The target is a bacterial CENP-V/GFA domain-containing protein.

Target sequence: MTGTCLCGGIEFEVEAIPGMVFNCHCTRCQKSHGAAFATQAFAIRKTLIFKKGQELLQEYESTGGIRAFCRNCGSRLMNYALYGGEYLSVAVTCLAESNQIQPVAHCFTDNKLTWHNLSDQLPRYPGLPDNL

Starting nanobody, numbered sequentially along the chain: DVQLVESGGGLVQAGGSLRLSCAASGFTFSDANMYWGRQAPGKGREWVSFINWNGGQTAYASSVKGRFTISRDNAKNTLYLQMNNLKPEDTALYYCAKVAIGYDSLLKVSWGQGTQVTVSS

Folding the sequences together gives this model.
Amino acid sequence: MTGTCLCGGIEFEVEAIPGMVFNCHCTRCQKSHGAAFATQAFAIRKTLIFKKGQELLQEYESTGGIRAFCRNCGSRLMNYALYGGEYLSVAVTCLAESNQIQPVAHCFTDNKLTWHNLSDQLPRYPGLPDNL
Amino acid sequence: DVQLVESGGGLVQAGGSLRLSCAASGFTFSDANMYWGRQAPGKGREWVSFINWNGGQTAYASSVKGRFTISRDNAKNTLYLQMNNLKPEDTALYYCAKVAIGYDSLLKVSWGQGTQVTVSS
Repeated sequence: MTGTCLCGGIEFEVEAIPGMVFNCHCTRCQKSHGAAFATQAFAIRKTLIFKKGQELLQEYESTGGIRAFCRNCGSRLMNYALYGGEYLSVAVTCLAESNQIQPVAHCFTDNKLTWHNLSDQLPRYPGLPDNL
Repeated sequence: DVQLVESGGGLVQAGGSLRLSCAASGFTFSDANMYWGRQAPGKGREWVSFINWNGGQTAYASSVKGRFTISRDNAKNTLYLQMNNLKPEDTALYYCAKVAIGYDSLLKVSWGQGTQVTVSS
């Protein structure tokens, strides 16, 4: 997968994980992206290569994770664990392949905006732990 | 607790076939998207295949596409991987997995213990 920020100052490549694409409705994604939800594609962190503008990547430390964005244009590009971690997520709307990437589920639907009606048949996870 | 138990591995000659099973418990299997991964000796874990909750959407790593088929039986809470035309490079410990998304889009993966597949040349 290849991606860029709005201003084009950051360009990157990363290896996607097949079928690991989610619509996240959590309030952190809503606030961070200024949107009703964020579509996130998961990838292998060690395969991340910046072709251009790595120095423009700004990190915001949240509760256990990093939200990374372009300091010049504000594009929300990727999220990853604060220390270590094998995976990262990429905002699908920043990818060249965005139209070929389809979400497989909705996550944190307890936080979905009440006026947002979902019309797909994708599974909906409220945000509770997996083992409940 | 999420429990995933793989079976059906073994020793097979190149060109042969195996069918892996994954018995799932501790969650509502029919609501869950499911995955297969593998780990070859001395290498990192590789994602192999995906199937959505009702079986209507599948995806494969390029290395196995056309040779492997993922399927599920929601009545039996079981995930399958049919592996045809096996090659020595398919030798690995095979895992089924369930994933969840935490806050900040951090991925949480529940792996099974794995079943060994060995392909002799």

Nothing here is measured: all structures and outcomes are computed predictions.

## Variant 1

Q: What happens when the binder changes asparagine 33 to aspartate and serine 105 to arginine?

A: Predicted affinity decreases sharply. In the parent sequence, Asn33 hydrogen-bonds to the backbone of target Val104, and Ser105 to target Asn79. The variant cannot be placed reliably on the target. The new charges may suit these sites poorly, but neither mutation can be singled out.

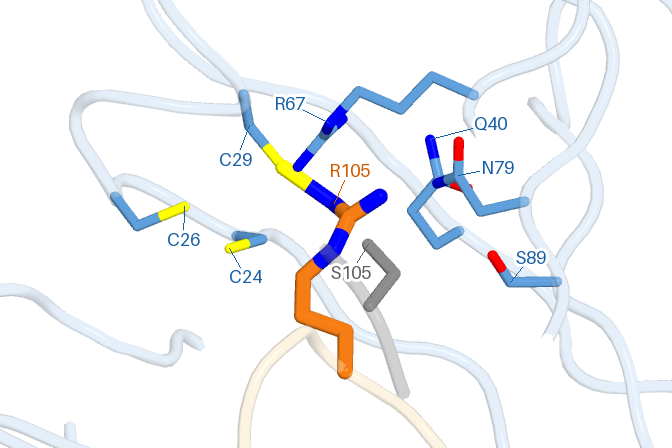
Serine 105 to arginine near target Gln40, Arg67 and Asn79, with the old side chain gray, the new one orange and target residues blue. Throughout, dashed lines are the polar contacts of just the one model drawn; the discussion ignores those that don't recur across predictions.

## Variant 2

Q: How does the binder respond to aspartate 31 to valine with phenylalanine 50 to tyrosine?

A: Predicted affinity holds about steady. Residue 31 bonds to target Tyr125 through its backbone, which valine preserves. Tyr50 lies against target Gly19 and Val104 as phenylalanine does, and binder Ser105 adds a backbone hydrogen bond to target Ser89. Neither mutation is kept.

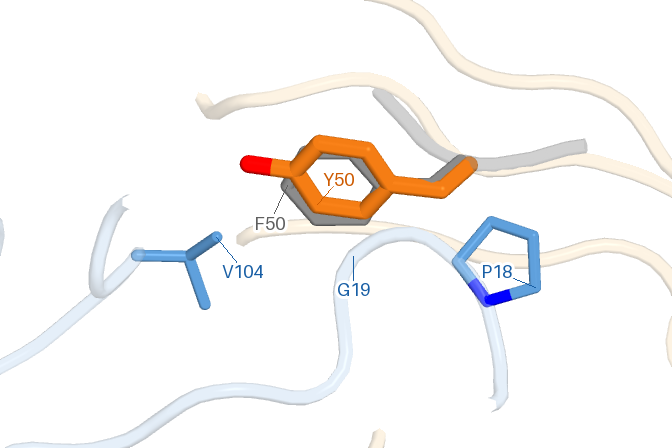
Phenylalanine 50 to tyrosine beside target Pro18, Gly19 and Val104.

## Variant 3

Q: What follows from glycine 26 to aspartate and tyrosine 35 to arginine in CDR1?

A: Predicted affinity decreases greatly, and no dependable binding arrangement emerges. Gly26 has no consistent contact in the parent sequence, whereas Tyr35 bonds to the backbone of target Gly19 and rests on Met20. Putting a charge against that nonpolar side chain is a plausible cause, though it is not tested alone.

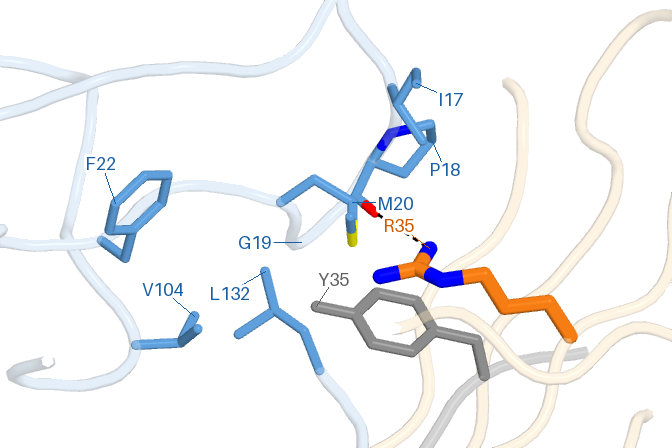
Tyrosine 35 to arginine near target Gly19, Met20 and Phe22.

## Variant 4

Q: What does leucine 107 to methionine do in CDR3?

A: It leaves predicted affinity essentially unchanged and is not retained. Methionine, nonpolar and similar in size, fills the same patch of target Met20, Phe42 and Tyr87. Binder Ala100 also picks up target Leu132.

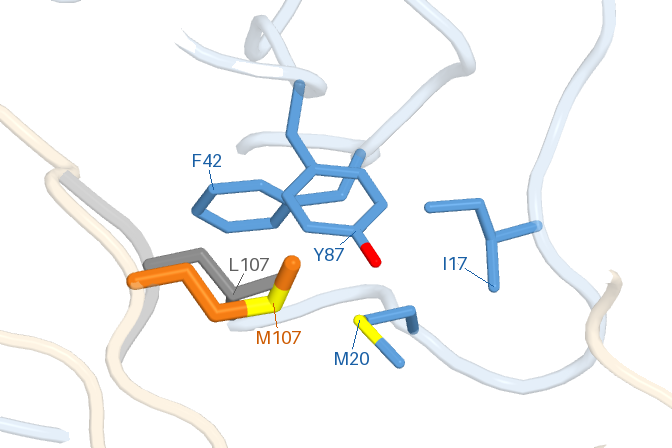
Leucine 107 to methionine among target Met20, Phe42 and Tyr87.

## Variant 5

Q: And leucine 107 to phenylalanine at the same binder position?

A: A large decrease in predicted affinity follows. Phe107 still meets target Met20, Phe42 and Tyr87, so the contacts do not explain the loss. A rigid ring may fit poorly where leucine and methionine can adjust.

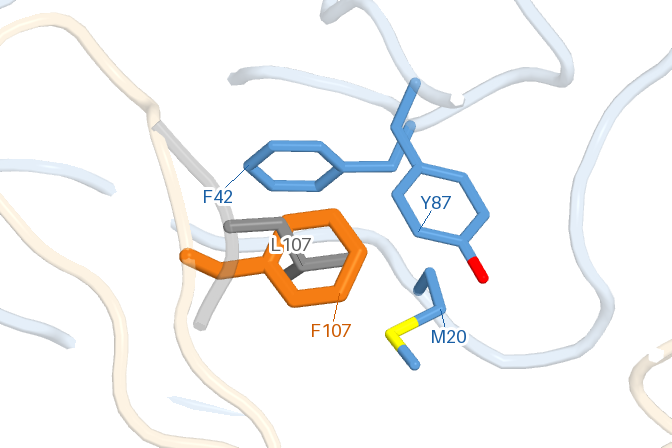
Leucine 107 to phenylalanine among target Met20, Phe42 and Tyr87.

## Variant 6

Q: How does the binder fare with tryptophan 53 to tyrosine and aspartate 104 to histidine?

A: Its predicted affinity decreases. Tyr53 keeps the contact with target Pro123. His104 touches target Arg28 and Ser62 and bonds to the Thr63 backbone, but lacks aspartate's salt bridges to Arg28 and Arg67 and its hydrogen bond to Ser62. Binder Ser105 also loses its packing against target Asn79. The missing negative charge is the likelier cause, although the mutations come together.

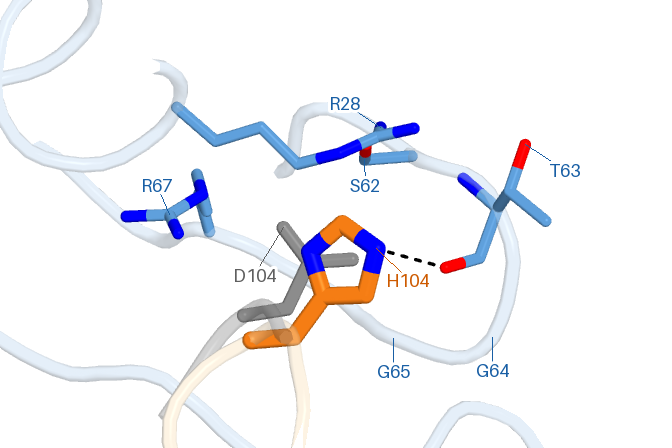
Aspartate 104 to histidine near target Arg28, Ser62, Thr63 and Arg67.

## Variant 7

Q: What comes of valine 99 to leucine plus isoleucine 101 to threonine in CDR3?

A: Predicted affinity decreases steeply, with no trustworthy complex to inspect. In the parent sequence, Val99 touches target Met20, and Ile101 sits against target Phe22, Phe42 and Cys107. Small, polar threonine may cover that hydrophobic surface poorly, or leucine may crowd its neighbors.

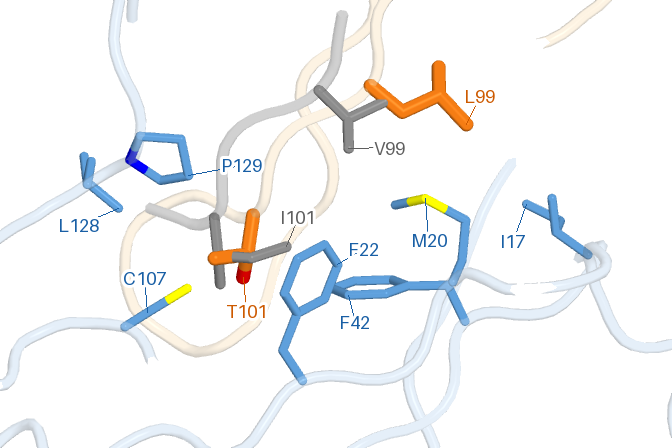
Isoleucine 101 to threonine and valine 99 to leucine near target Met20, Phe22, Phe42 and Cys107.

## Variant 8

Q: What if the binder takes tryptophan 53 to asparagine and lysine 108 to tyrosine?

A: Predicted affinity increases, and both mutations enter the parent sequence. Asn53 keeps target Pro123 and adds Tyr125. Tyr108 reaches target Leu132, where lysine has no stable partner, so the ring may supply useful nonpolar contact. Elsewhere, binder Asn33 gains target Phe22, and binder Trp47 leaves target Met20. Binder Tyr35 gains target Ile17 and shifts its hydrogen bond from the Gly19 backbone to that of Pro18.

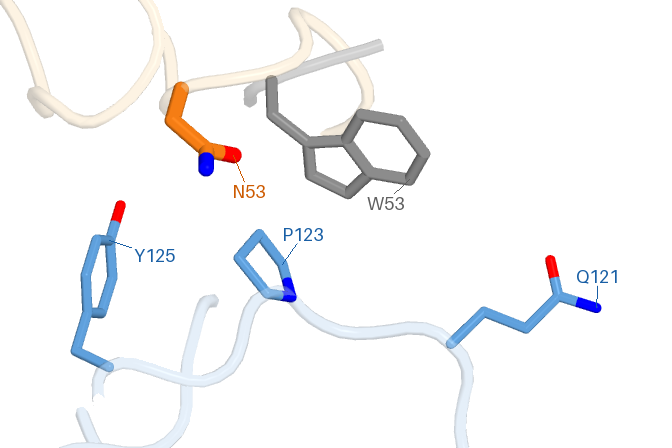
Tryptophan 53 to asparagine beside target Gln121, Pro123 and Tyr125.

## Variant 9

Q: What is the effect of asparagine 33 to leucine and isoleucine 101 to phenylalanine in the binder?

A: The pair increases predicted affinity and is carried forward. Leu33 keeps target Phe22 and adds Tyr125, which binder Asn53 releases. Phe101 retains target Phe22, Phe42 and Cys107 and extends to Cys24 and Phe108. Binder Tyr35 and Trp47 resume their original contacts, and Gln57 bonds to the backbone of target Pro103. Fuller hydrophobic packing probably helps, though each mutation's share is unknown.

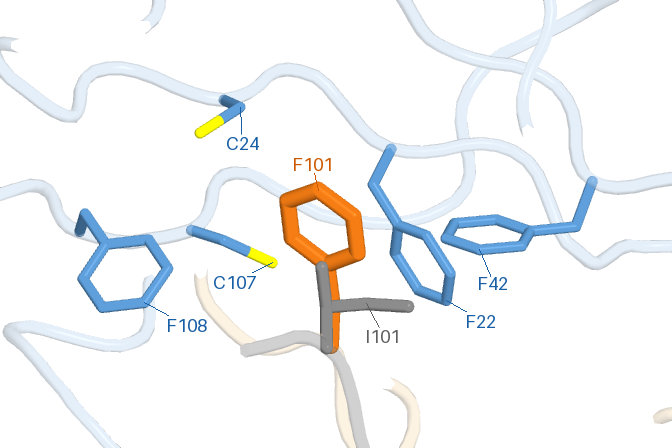
Isoleucine 101 to phenylalanine among target Phe22, Cys24, Phe42, Cys107 and Phe108.

## Variant 10

Q: How does serine 105 to threonine in CDR3 compare?

A: Predicted affinity decreases. Ser105 fits against target Phe42 and Asn79 and hydrogen-bonds to Ser89. Thr105 bonds to both target Asn79 and Ser89, but its packing moves to Gln40, and binder Gln57 loses its bond to target Pro103. The site may have little room for an extra methyl group.

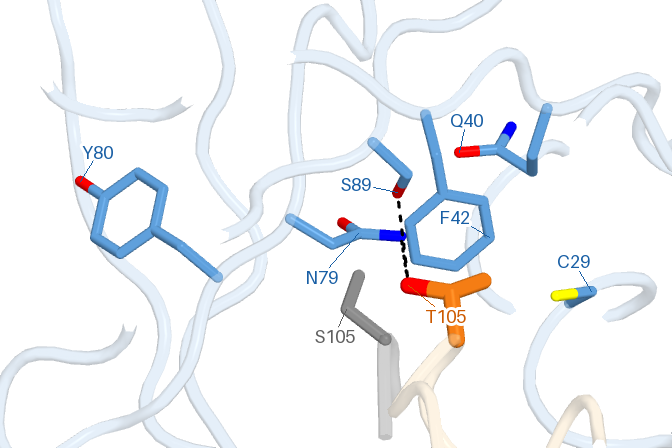
Serine 105 to threonine near target Gln40, Phe42, Asn79 and Ser89.

## Variant 11

Q: What do alanine 59 to tyrosine and glycine 102 to leucine do to the binder?

A: Together they decrease predicted affinity substantially. Tyr59 adds target Gly19 to the Pro18 contact, while Leu102 loses glycine's glancing contact with target Phe108 and Leu128. Other contacts rearrange, with binder Leu33 losing target Tyr125 and binder Gln57 losing target Pro103. CDR3 may need glycine's backbone freedom, but either mutation could be responsible.

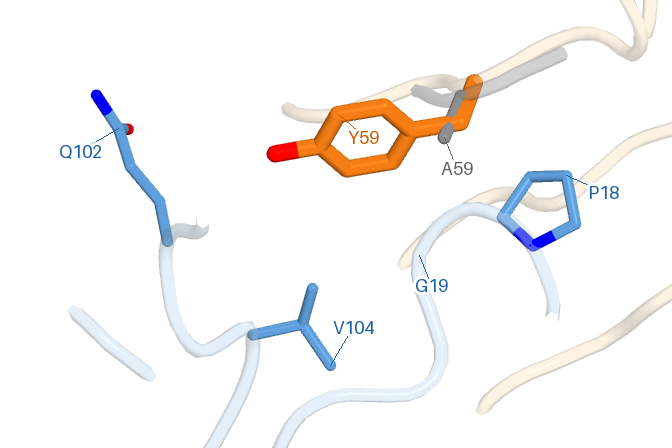
Alanine 59 to tyrosine beside target Pro18 and Gly19.

## Variant 12

Q: What happens with asparagine 53 to tryptophan, which restores the binder's original residue?

A: There is no appreciable change in predicted affinity, so Asn53 stays. Both side chains rest on target Pro123, and binder Asn52 gains a bond to the backbone of target Val104. This suggests that Tyr108 accounts for the gain in variant 8, although the surrounding sequence now differs.

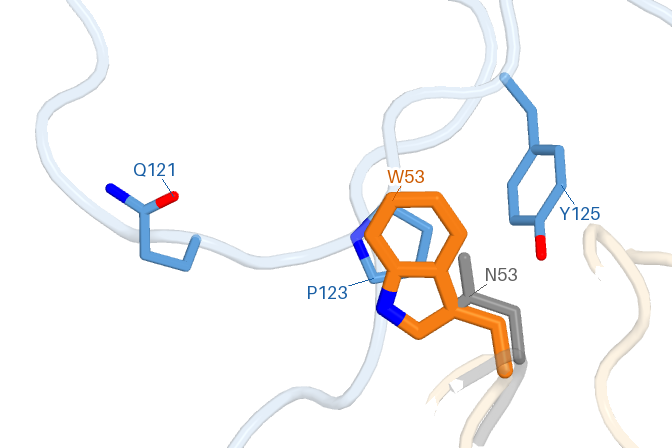
Asparagine 53 to tryptophan beside target Gln121, Pro123 and Tyr125.

## Variant 13

Q: Where does glutamine 57 to isoleucine in CDR2 lead?

A: It decreases predicted affinity. Isoleucine still touches target Val104, but its side chain cannot make glutamine's hydrogen bond to the Pro103 backbone. Binder Tyr35 also loses its bond to target Gly19. These polar contacts appear to be worth keeping.

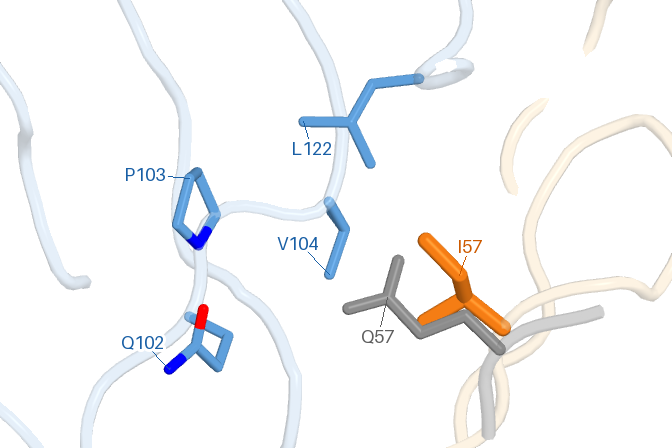
Glutamine 57 to isoleucine near target Pro103 and Val104.

## Variant 14

Q: How do phenylalanine 50 to tryptophan and leucine 107 to phenylalanine affect the binder?

A: Predicted affinity decreases by a wide margin. Trp50 adds target Met20 and a bond to the Pro18 backbone. However, Phe107 keeps only target Phe42, and binder Trp47 loses target Met20 and Tyr87. Two larger rings may crowd this patch, and variant 5 suggests that Phe107 could be enough to cause the loss.

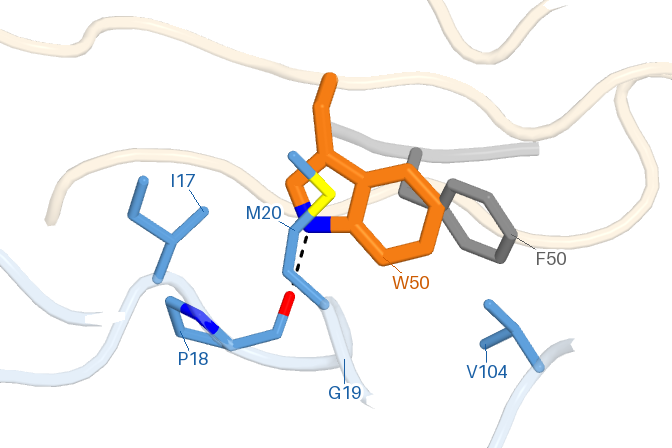
Phenylalanine 50 to tryptophan near target Pro18, Gly19, Met20 and Val104.

## Variant 15

Q: What results from phenylalanine 27 to glutamine in CDR1?

A: The result is a large decrease in predicted affinity. Phe27 only grazes target Asn131, Gln27 makes no lasting contact, and binder Val109 gains target Tyr87. These small changes do not account for the outcome. Perhaps the ring supports the shape of CDR1 from within.

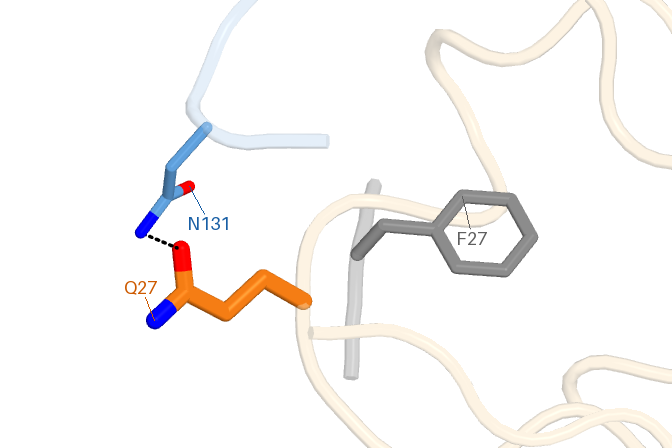
Phenylalanine 27 to glutamine near target Asn131.

## Variant 16

Q: What does alanine 100 to valine do in CDR3?

A: Predicted affinity increases, and Val100 joins the parent sequence. It keeps alanine's contact with target Pro129 and also reaches Leu132. The larger nonpolar side chain probably fills space against the target's C-terminal tail.

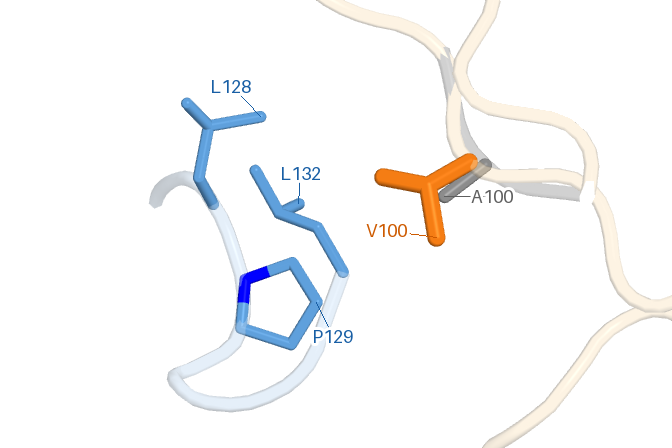
Alanine 100 to valine beside target Leu128, Pro129 and Leu132.

## Variant 17

Q: How does the binder respond to aspartate 104 to glutamine?

A: Predicted affinity decreases sharply. Asp104 forms salt bridges with target Arg28 and Arg67, and hydrogen bonds with Ser62 and the Gly64 backbone. Neutral glutamine trades these for a bond to the backbone of target Thr63. As in variant 6, the arginines seem to call for a negative partner.

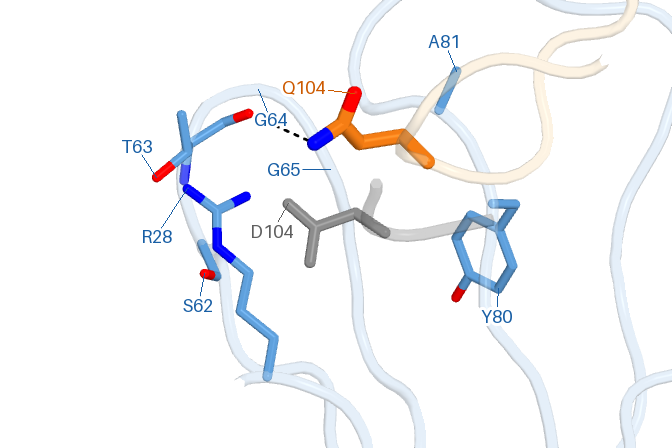
Aspartate 104 to glutamine near target Arg28, Ser62, Thr63 and Gly64.

## Variant 18

Q: What follows from tyrosine 103 to proline with leucine 106 to glycine in CDR3?

A: Predicted affinity decreases greatly. Tyr103 lies across target Cys26, Arg28, Phe108 and Leu128, whereas proline merely brushes Arg28. Binder positions 106 and 104 both lose target Gly64, and binder Lys98 loses its bond to the backbone of target Asn131. Lost packing and an altered loop shape may both contribute.

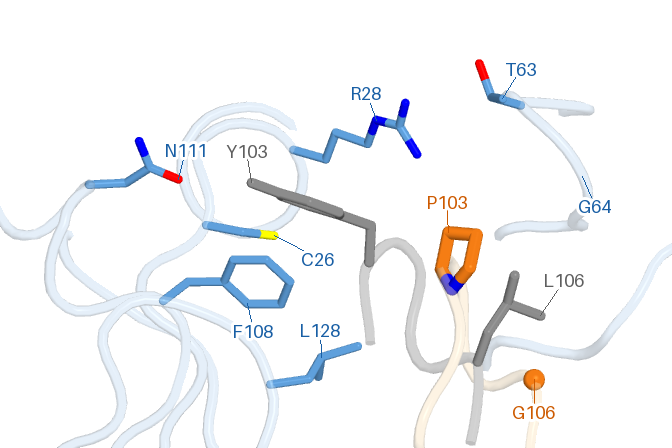
Tyrosine 103 to proline and leucine 106 to glycine near target Cys26, Arg28, Gly64 and Phe108.

## What the predictions favor

Variant 16 is the best design, with predicted affinity far above that of the start. It carries asparagine 33 to leucine, tryptophan 53 to asparagine, alanine 100 to valine, isoleucine 101 to phenylalanine and lysine 108 to tyrosine.

Final sequence: DVQLVESGGGLVQAGGSLRLSCAASGFTFSDALMYWGRQAPGKGREWVSFINNNGGQTAYASSVKGRFTISRDNAKNTLYLQMNNLKPEDTALYYCAKVVFGYDSLLYVSWGQGTQVTVSS

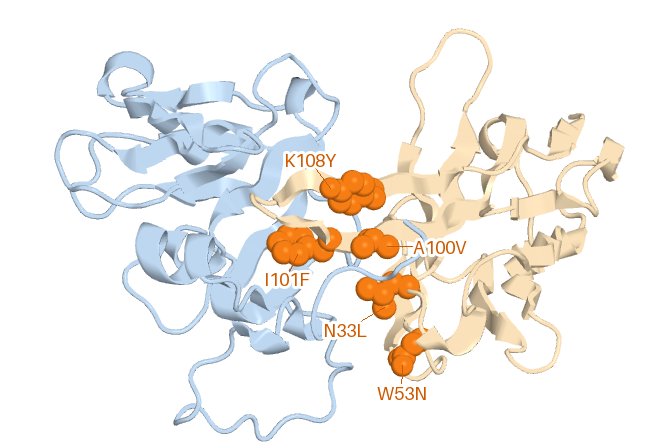
The final complex, with the target pale blue, the binder pale orange and side chains that differ from the start as orange spheres.

The predictions favor a largely hydrophobic CDR3 with an acidic anchor, Asp104, facing target Arg28 and Arg67. Aromatic side chains at binder positions 101 and 103 cover the surface around target Phe22, Phe42 and Phe108. Binder Val100 and Tyr108 meet target Leu132 in the tail. Binder position 105 favors small, polar serine, and 107 favors leucine or methionine.

Outside CDR3, the favored binder places Leu33 against target Phe22 and Tyr125, and aromatic Tyr35, Trp47 and Phe50 along the target loop from Ile17 to Met20. Binder Tyr35 and Gln57 supply hydrogen bonds to the target backbone, while position 53 accepts asparagine or tryptophan.

In the binder, the predictions argue against neutralizing Asp104, enlarging Ser105, placing phenylalanine at 107, or giving up Gln57's amide or Phe27's ring. Paired mutations add a less certain warning against arginine at 35, threonine at 101, and changes to Gly102, Tyr103 or Leu106.